# An antibody Fv against the THUMP domain of methyltransferase K/L

The target was the THUMP domain of ribosomal RNA large subunit methyltransferase K/L from Pseudomonas savastanoi pv. phaseolicola.

Target sequence: TAYRLCLWSRLANRVLLVLKRFPMKDAEDLYHGVLDVEWQDHLESDGTIAVEFSGHGSGIDNTHFGALKVKDAIVDKLRTPDGERPSVDKINPDLRVHLRLDRGEAILSLDL

Starting heavy (HC) and light (LC) chains, each numbered sequentially: VH: EVKLEESGGGLVQPGGSMKLSCAASGFELAFYQMDWVRQSPEKGLEWVAEIKYYRLNYAIHYAESVKGRFTVSRDDSKSSVYLQMNSLRAEDTGIYYCSGRRFSYWGQGTLVTVSA VL: QVVLTQSPGIMSASPGEKVTITCSASSSVDDVYWFQQKPGTSPKLWIYSTSVLQSGVPARFRGSGSGTSYSLTISRMEAEDAATYYCQQQYSIPYTFGGGTKLEIK

Predicted starting complex, target first:
């Protein structure tokens, strides 16, 4: 039993750290829910990010648009007074962020 | 329906001052950043200023060409954004737009003419 | 500041013709935004973040690009597409617009 659980964990090959769960009715709720996270605890303003968005509903039919809204919130939170902000790096980012939308609930995670 | 309406434009002499207003309806202004953008035949579209909202500590940024002369402000209880323009120059002439929600909404603009 | 250079400044296209407008950035900007403006009206956000068409934008429009090179393409020109198109970057403060491309119908 313990061996099977360890093997499943290794085969999954992903570790998601859930940062926040929040209800969302539209893209604005998504943006604000993500904005409220203390992103400075996870990423430098000159760091790099990649965002994935999965699911649909709450007025979001395009996952690319959803991912962009999450990215906008992170960038807006971290932008410095002199204008520095994180850049997108889809290949080798400093931080991988995942947003899953499930029946009106957003689940915001870091993909470790 | 979202609506942004600028007012306060007109003719002003160089060195003068003018205050523009932008009245918002159809959305809760308090939750969004707002921007001023101006347009002239010679320079096209030119971003002027942004003002963030309470979650971002009302942070403000200005285009270099207006820094020190223009002041953006907001009054969320009146659903309004303002642009105080001082020490006006001929090159400030143009149509001034209020824009919101990351440039998704635009007003119809108000004309500012700076001429002797 | 990031300078956006649009090309061409003015062009004409016949109905049905493919149109491509380019926007070149002086440094990398992650994405650009496209605006359409017709005479006497305010600009309209047309393409969000390089490639996402705004609601009501015809499917004949496409945005693409990365880094310093971006484009807006109309697969088949229609008379209603005649307008001035601007690209914008929101990566660096100050935010900047391209000089515009005036697209005319032949």
């Amino acid at each position: 039993t313990a061996y099977r659980l360890c093997l499943w964990s290794r085969l999954a090959n992903r570790v998601l750290l859930v940062l926040k769960r929040f209800p969302m009715k539209d893209a604005e709720d998504l943006y604000h829910g993500v904005l409220d996270v203390e992103w400075q605890d996870h990423l430098e303003s000159d760091g790099t990010i990649a965002v994935e968005f999965s699911g649909h509903g709450s007025g979001i039919d395009n996952t690319h648009f959803g991912a962009l809204k999450v990215k906008d919130a992170i960038v807006d939170k971290l932008r410095t007074p002199d204008g520095e902000r994180p850049s997108v790096d889809k290949i080798n980012p400093d931080l991988r962020v995942h947003l899953r939308l499930d029946r009106g609930e957003a689940i915001l995670s870091l993909d470790l | 329906e979202v609506k942004l309406e600028e007012s306060g434009g007109g003719l002003v002499q160089p060195g003068g001052s003018m205050k523009l207003s932008c009245a918002a309806s159809g959305f809760e202004l308090a939750f969004y950043q707002m921007d001023w953008v101006r347009q002239s035949p010679e320079k096209g579209l030119e971003w002027v200023a942004e003002i963030k909202y309470y979650r971002l500590n009302y942070a403000i940024h200005y285009a270099e060409s207006v820094k020190g002369r223009f002041t953006v402000s907001r009054d969320d209880s009146k659903s309004s954004v303002y642009l105080q323009m001082n020490s006006l120059r001929a090159e400030d002439t143009g149509i001034y737009y209020c824009s919101g929600r990351r440039f998704s909404y635009w007003g119809q603009g108000t004309l500012v003419t700076v001429s002797a | 500041q990031v300078v956006l250079t649009q090309s061409p400044g003015i062009m004409s296209a016949s109905p049905g013709e493919k149109v491509t407008i380019t926007c070149s950035a002086s440094s990398s900007v992650d994405d650009v935004y496209w605006f359409q403006q017709k005479p006497g009206t305010s600009p309209k956000l047309w393409i969000y973040s390089t490639s996402v068409l705004q609601s009501g934008v015809p499917a004949r429009f496409r945005g693409s690009g990365s880094g310093t090179s971006y484009s807006l393409t109309i697969s088949r020109m229609e008379a209603e597409d005649a307008a001035t198109y601007y690209c914008q970057q929101q990566y660096s403060i100050p935010y900047t617009f391209g000089g515009g491309t005036k697209l005319e119908i032949k």

All structures and effects described here were computed, not measured.

## HC Arg102→Leu and LC Ser92→Gln

The first candidate combined HC Arg102→Leu with LC Ser92→Gln, and predicted affinity fell steeply below that of the starting design. HC Arg102, in CDR-H3, had formed salt bridges with Asp72 and Asp76 on a target helix, whereas LC Ser92 only grazed target Arg79. The candidate could not be placed reliably. Leucine cannot pair with carboxylates, which made the lost arginine the likelier cause, though neither substitution was tested alone.

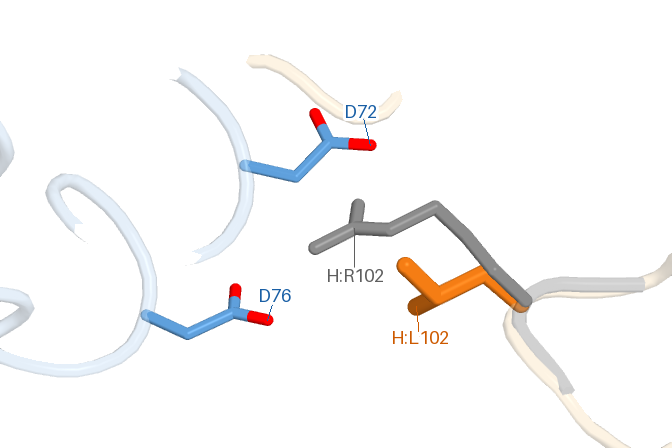
HC Arg102→Leu overlaid on the earlier pose by target Asp72 and Asp76, with the old side chain gray, the new one orange and target residues blue. The close-ups each come from a single predicted structure, whose polar contacts are dashed; only those that persist from model to model count as bonds in the text.

## LC Tyr33→Asn and LC Tyr91→Met

Pairing LC Tyr33→Asn with LC Tyr91→Met was predicted to be severely damaging. LC Tyr33 had been peripheral to target Lys71 and Asp72. LC Tyr91, in CDR-L3, had lain against target Arg85 and hydrogen-bonded to Ser87, with its backbone bonded to Arg79. Methionine offers neither ring nor hydroxyl, but without a dependable model of this complex the blame could not be divided.

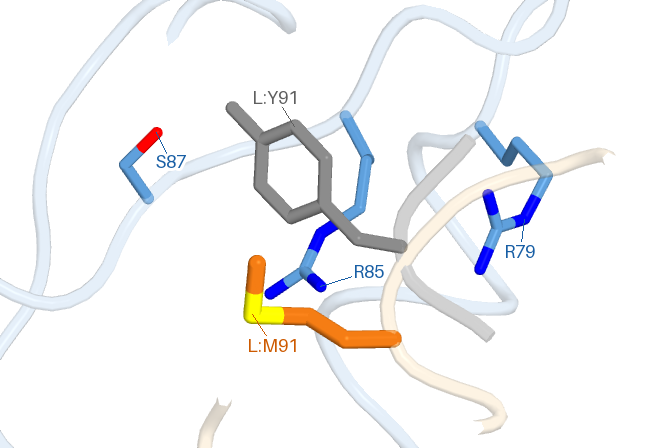
LC Tyr91→Met with target Arg79, Arg85 and Ser87.

## LC Asp30→Phe

LC Asp30→Phe alone was expected to reduce affinity greatly. This CDR-L1 aspartate had made a salt bridge with target Arg85 and a hydrogen bond to the backbone of target Val88. A bulky hydrocarbon ring can do neither, which probably explains why no convincing binding mode emerged. The starting design remained the incumbent.

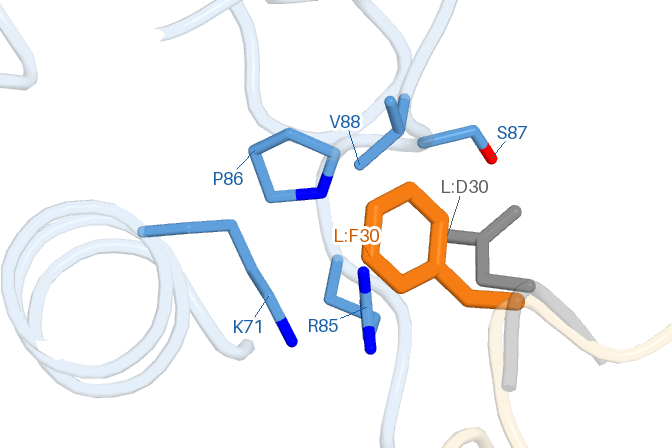
LC Asp30→Phe overlaid on the earlier pose, with target Lys71, Arg85, Pro86, Ser87 and Val88.

## HC Tyr53→His and HC Ser104→Gln

With HC Tyr53→His and HC Ser104→Gln, predicted affinity increased, and this candidate became the incumbent. In CDR-H2, the tyrosine had rested against target His32. The smaller histidine kept that contact while also meeting target Tyr31 and hydrogen-bonding to it, and nearby HC Arg55 gained a hydrogen bond to target His32. HC Gln104 just reached target Phe65, where serine had made no stable contact.

Some light-chain contacts were lost, including the hydrogen bond from LC Tyr48 to target Asp72. The histidine looked the more influential change, but this pair could not establish that.

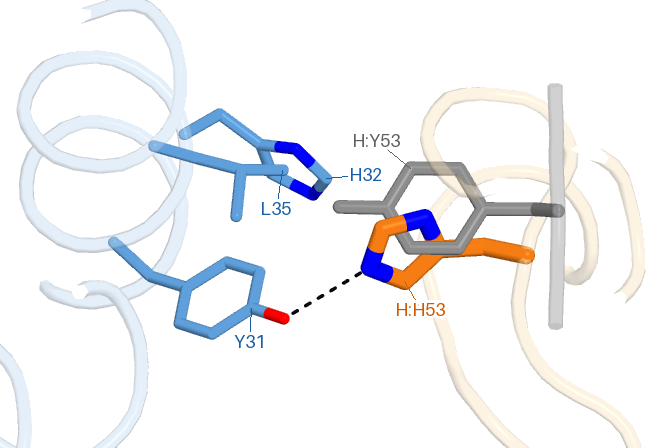
HC Tyr53→His with target Tyr31, His32 and Leu35.

## HC His53→Gln and LC Tyr91→Ser

A large decrease in predicted affinity followed HC His53→Gln with LC Tyr91→Ser. Glutamine preserved the hydrogen bond to target Tyr31 but lost the ring's close fit against Tyr31 and His32. LC Ser91 made only a backbone hydrogen bond to target Arg85, giving up the tyrosine's interactions with Arg79 and Ser87 and its cover of Arg85. Hydrogen bonding alone seemed a poor replacement for aromatic surface, at one site or both.

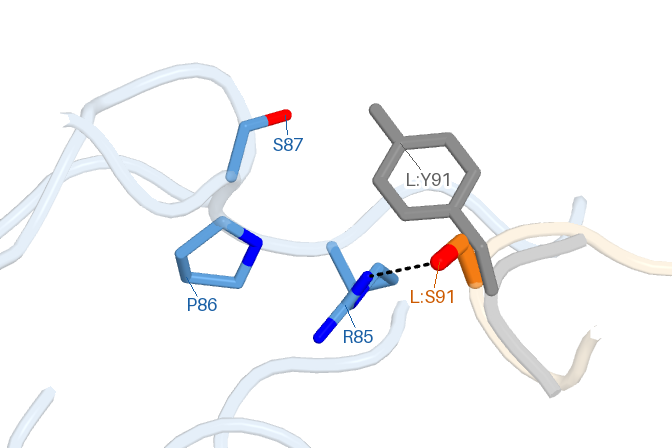
LC Tyr91→Ser with target Arg85, Pro86 and Ser87.

## LC Val52→Gly

LC Val52→Gly was predicted to be advantageous and was carried forward. Valine in CDR-L2 had sat against target His64, which glycine hardly reached. The gains came from its neighbors: LC Tyr48 now contacted target His64 and hydrogen-bonded to Asn62, and the backbone of LC Ser49 bonded to His64. Removing the branched side chain may have let the loop settle closer to the target helix.

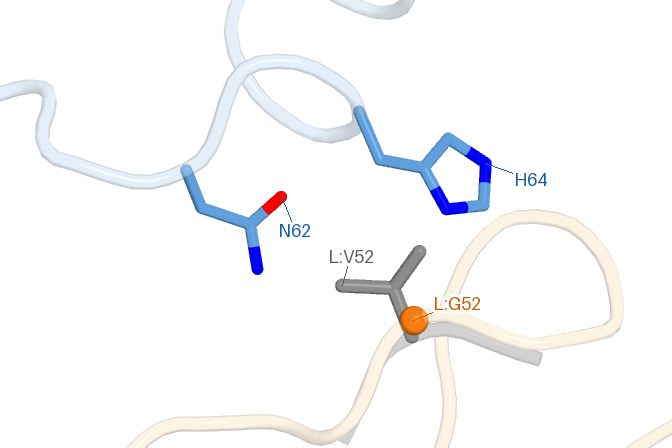
LC Val52→Gly with target Asn62 and His64.

## HC His53→Tyr

The reversion HC His53→Tyr decreased predicted affinity, so histidine stayed. Tyrosine contacted and hydrogen-bonded to target His32 but no longer engaged Tyr31. HC Arg55 also lost its hydrogen bond to target His32, and LC Tyr48 and LC Ser49 fitted less closely against target His64. This single substitution isolated the preference for histidine, plausibly because its compact polar ring could engage both target aromatics.

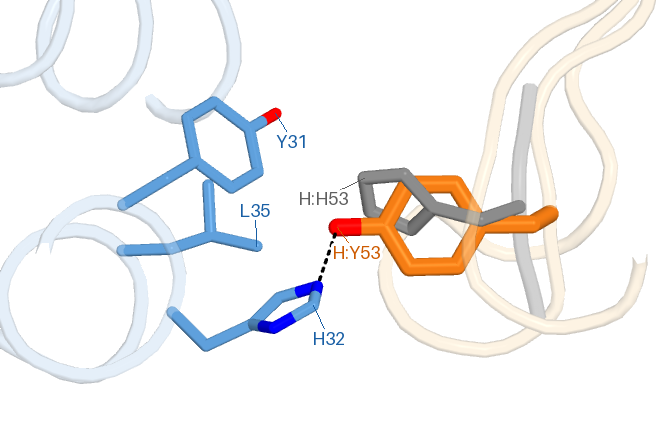
HC His53→Tyr with target Tyr31, His32 and Leu35.

## LC Tyr33→Arg and LC Ser51→Arg

Introducing LC Tyr33→Arg and LC Ser51→Arg was expected to reduce affinity drastically. In the incumbent, LC Tyr33 lay against target Leu68 and LC Ser51 skimmed target His64. The candidate's placement was too uncertain to read contacts from. Long cationic side chains may have crowded this helix face or been repelled by target Lys71.

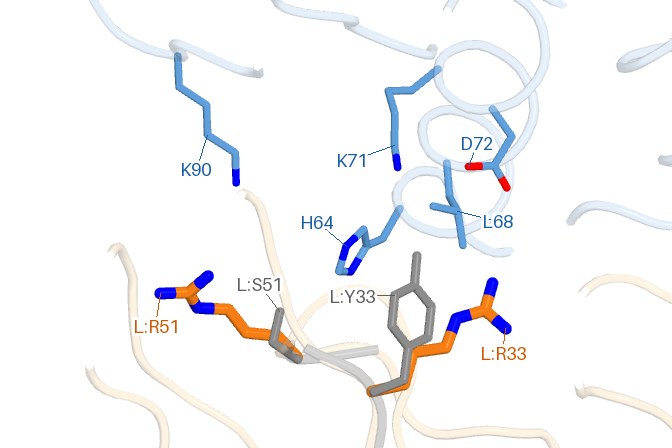
LC Tyr33→Arg and LC Ser51→Arg overlaid on the earlier pose, with target His64, Leu68, Lys71, Asp72 and Lys90.

## HC Arg55→Lys and HC Arg101→Asp

Together, HC Arg55→Lys and HC Arg101→Asp were expected to enhance affinity, and both entered the incumbent. HC Lys55 retained the salt bridge to target Asp36 and the contact with His32, exchanging a hydrogen bond to His32 for contact with Leu35.

HC Arg101 had paired with target Glu28, but at the price of sitting near the positive target Lys69. Aspartate gave up Glu28 and formed a salt bridge with Lys69 instead. Turning repulsion into attraction was an appealing explanation, although the lysine substitution may have contributed too.

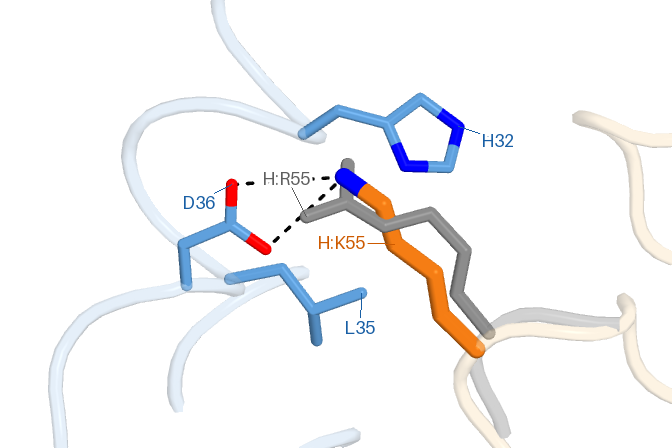
HC Arg55→Lys with target His32, Leu35 and Asp36.

## HC Phe31→Tyr and LC Gln90→Glu

HC Phe31→Tyr with LC Gln90→Glu was predicted to be tolerated, without displacing the incumbent. The CDR-H1 tyrosine reproduced phenylalanine's contacts with target Glu28 and His32, including the backbone hydrogen bond to His32, so its hydroxyl apparently added little. LC Gln90 had been marginal to target Arg79 and Arg85. Glutamate bonded to Arg79 through its backbone but formed no salt bridge.

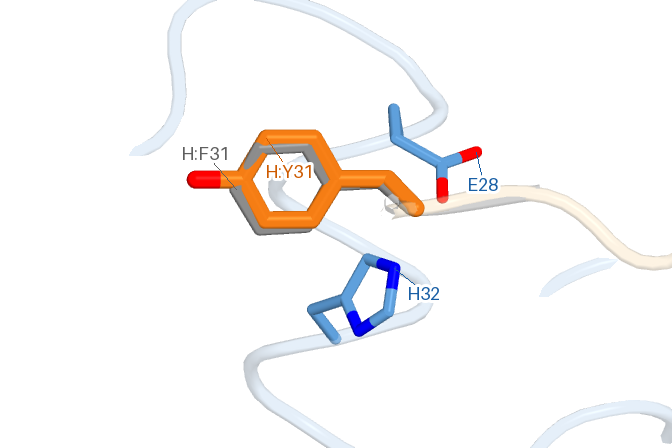
HC Phe31→Tyr with target Glu28 and His32.

## HC Asp101→Phe and LC Ser49→His

Predicted affinity decreased with HC Asp101→Phe and LC Ser49→His. Phenylalanine surrendered the salt bridge to target Lys69 and found no lasting partner. LC His49 stayed against target His64 and Leu68 and kept the backbone hydrogen bond, but lost the one from serine's hydroxyl to His64. Either missing polar interaction could have accounted for the decline.

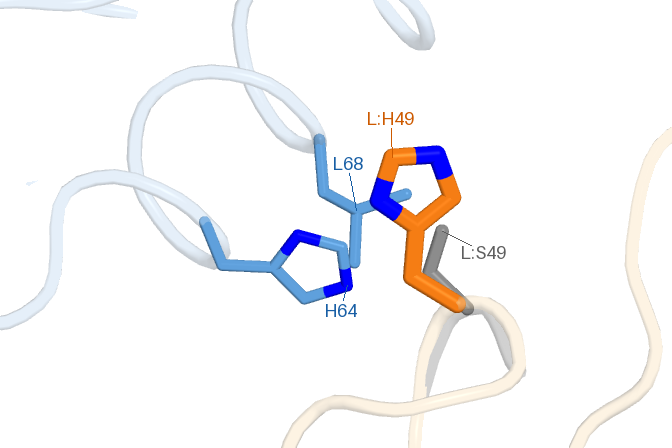
LC Ser49→His with target His64 and Leu68.

## LC Asp30→Met and LC Tyr95→Arg

The combination of LC Asp30→Met and LC Tyr95→Arg was predicted to be highly damaging, and it yielded no trustworthy complex. LC Tyr95 had made no consistent target contact, though an indirect structural effect was possible. Methionine, like phenylalanine earlier, removed the carboxylate that held target Arg85 and the Val88 backbone, consistent with a need for that group.

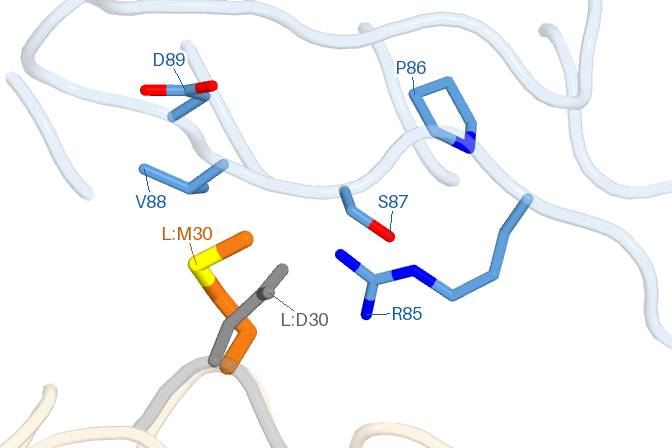
LC Asp30→Met overlaid on the earlier pose, with target Arg85, Pro86, Ser87, Val88 and Asp89.

## LC Tyr48→Arg and LC Ser49→Leu

LC Tyr48→Arg with LC Ser49→Leu was expected to reduce affinity. The framework tyrosine had spread across target His64, Phe65 and Leu68, hydrogen-bonding to Asn62 and the Phe65 backbone. Arginine kept only the contacts with Phe65 and Leu68, and LC Leu49 lost serine's hold on His64, touching only Leu68. New hydrogen bonds from LC Tyr33 to target Lys71 and from LC Ser51 to target His64 apparently did not compensate.

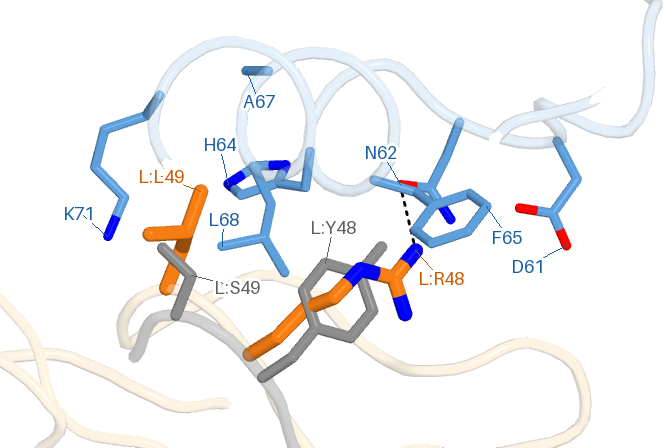
LC Tyr48→Arg and LC Ser49→Leu with target Asp61, Asn62, His64, Phe65, Ala67, Leu68 and Lys71.

## HC Lys55→Pro

HC Lys55→Pro left predicted affinity essentially unchanged and was not adopted. Proline still touched target His32 but lost Leu35 and the salt bridge to Asp36, while HC Leu56 took over the Leu35 contact. The salt bridge therefore seemed dispensable, or its loss was offset by the local rearrangement.

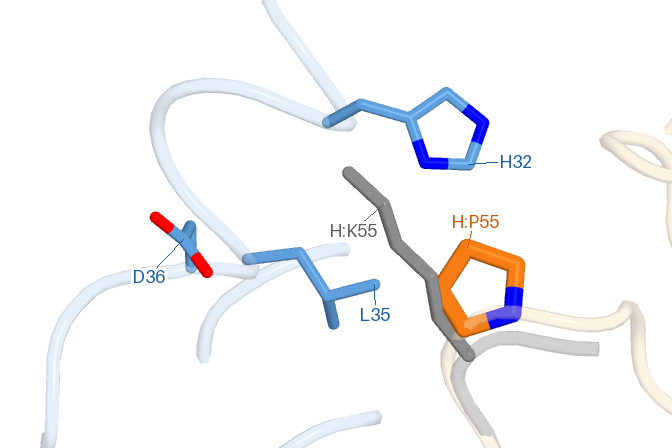
HC Lys55→Pro with target His32, Leu35 and Asp36.

## LC Gln90→Glu and LC Ile93→Tyr

LC Gln90→Glu with LC Ile93→Tyr was predicted to be about neutral, and the incumbent stood. Glutamate again made only a backbone hydrogen bond to target Arg79. Tyrosine kept isoleucine's contact with Arg79 and extended to target Gly83, but the extra surface on this loop brought no evident benefit.

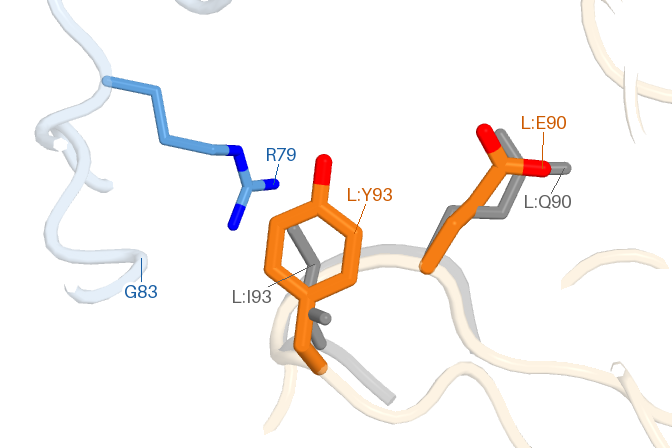
LC Ile93→Tyr and LC Gln90→Glu with target Arg79 and Gly83.

## The resulting design

The best design carried HC Tyr53→His, HC Arg55→Lys, HC Arg101→Asp, HC Ser104→Gln and LC Val52→Gly. Its interface was modelled with confidence, and its predicted affinity was far above that of the start.

Sequence: VH: EVKLEESGGGLVQPGGSMKLSCAASGFELAFYQMDWVRQSPEKGLEWVAEIKHYKLNYAIHYAESVKGRFTVSRDDSKSSVYLQMNSLRAEDTGIYYCSGDRFQYWGQGTLVTVSA VL: QVVLTQSPGIMSASPGEKVTITCSASSSVDDVYWFQQKPGTSPKLWIYSTSGLQSGVPARFRGSGSGTSYSLTISRMEAEDAATYYCQQQYSIPYTFGGGTKLEIK

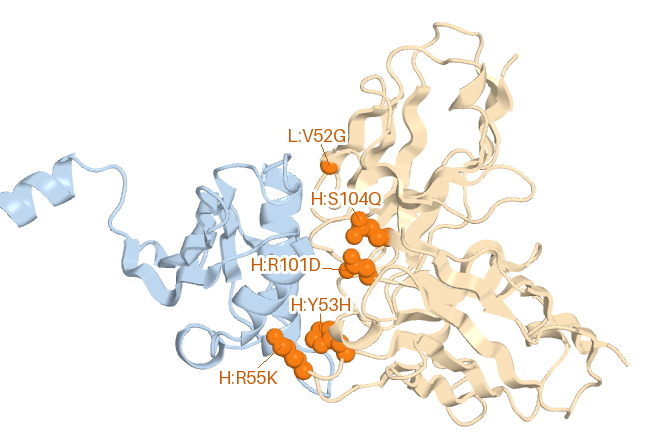
The whole final complex, with the target pale blue, the binder pale orange and side chains that differ from the start as orange spheres.

## What the predictions favored

The predictions favored matched charges: a carboxylate at LC Asp30 for target Arg85 and the Val88 backbone and, on evidence from paired substitutions, a cation at HC Arg102 for target Asp72 and Asp76 and an anion at HC Asp101 for target Lys69. Hydrophobic replacements at these positions all accompanied predicted losses.

Rings carried much of the remaining interface: HC His53, preferred to tyrosine, at target Tyr31 and His32; LC Tyr91 at target Arg85 and Ser87; and LC Tyr48 across target His64, Phe65 and Leu68. Near target His64, the predictions favored small residues, LC Gly52 and probably LC Ser49, and argued against adding bulk or arginines there or at LC Tyr33. HC Phe31, HC Lys55, LC Gln90 and LC Ile93 tolerated the substitutions tried, without predicted gain.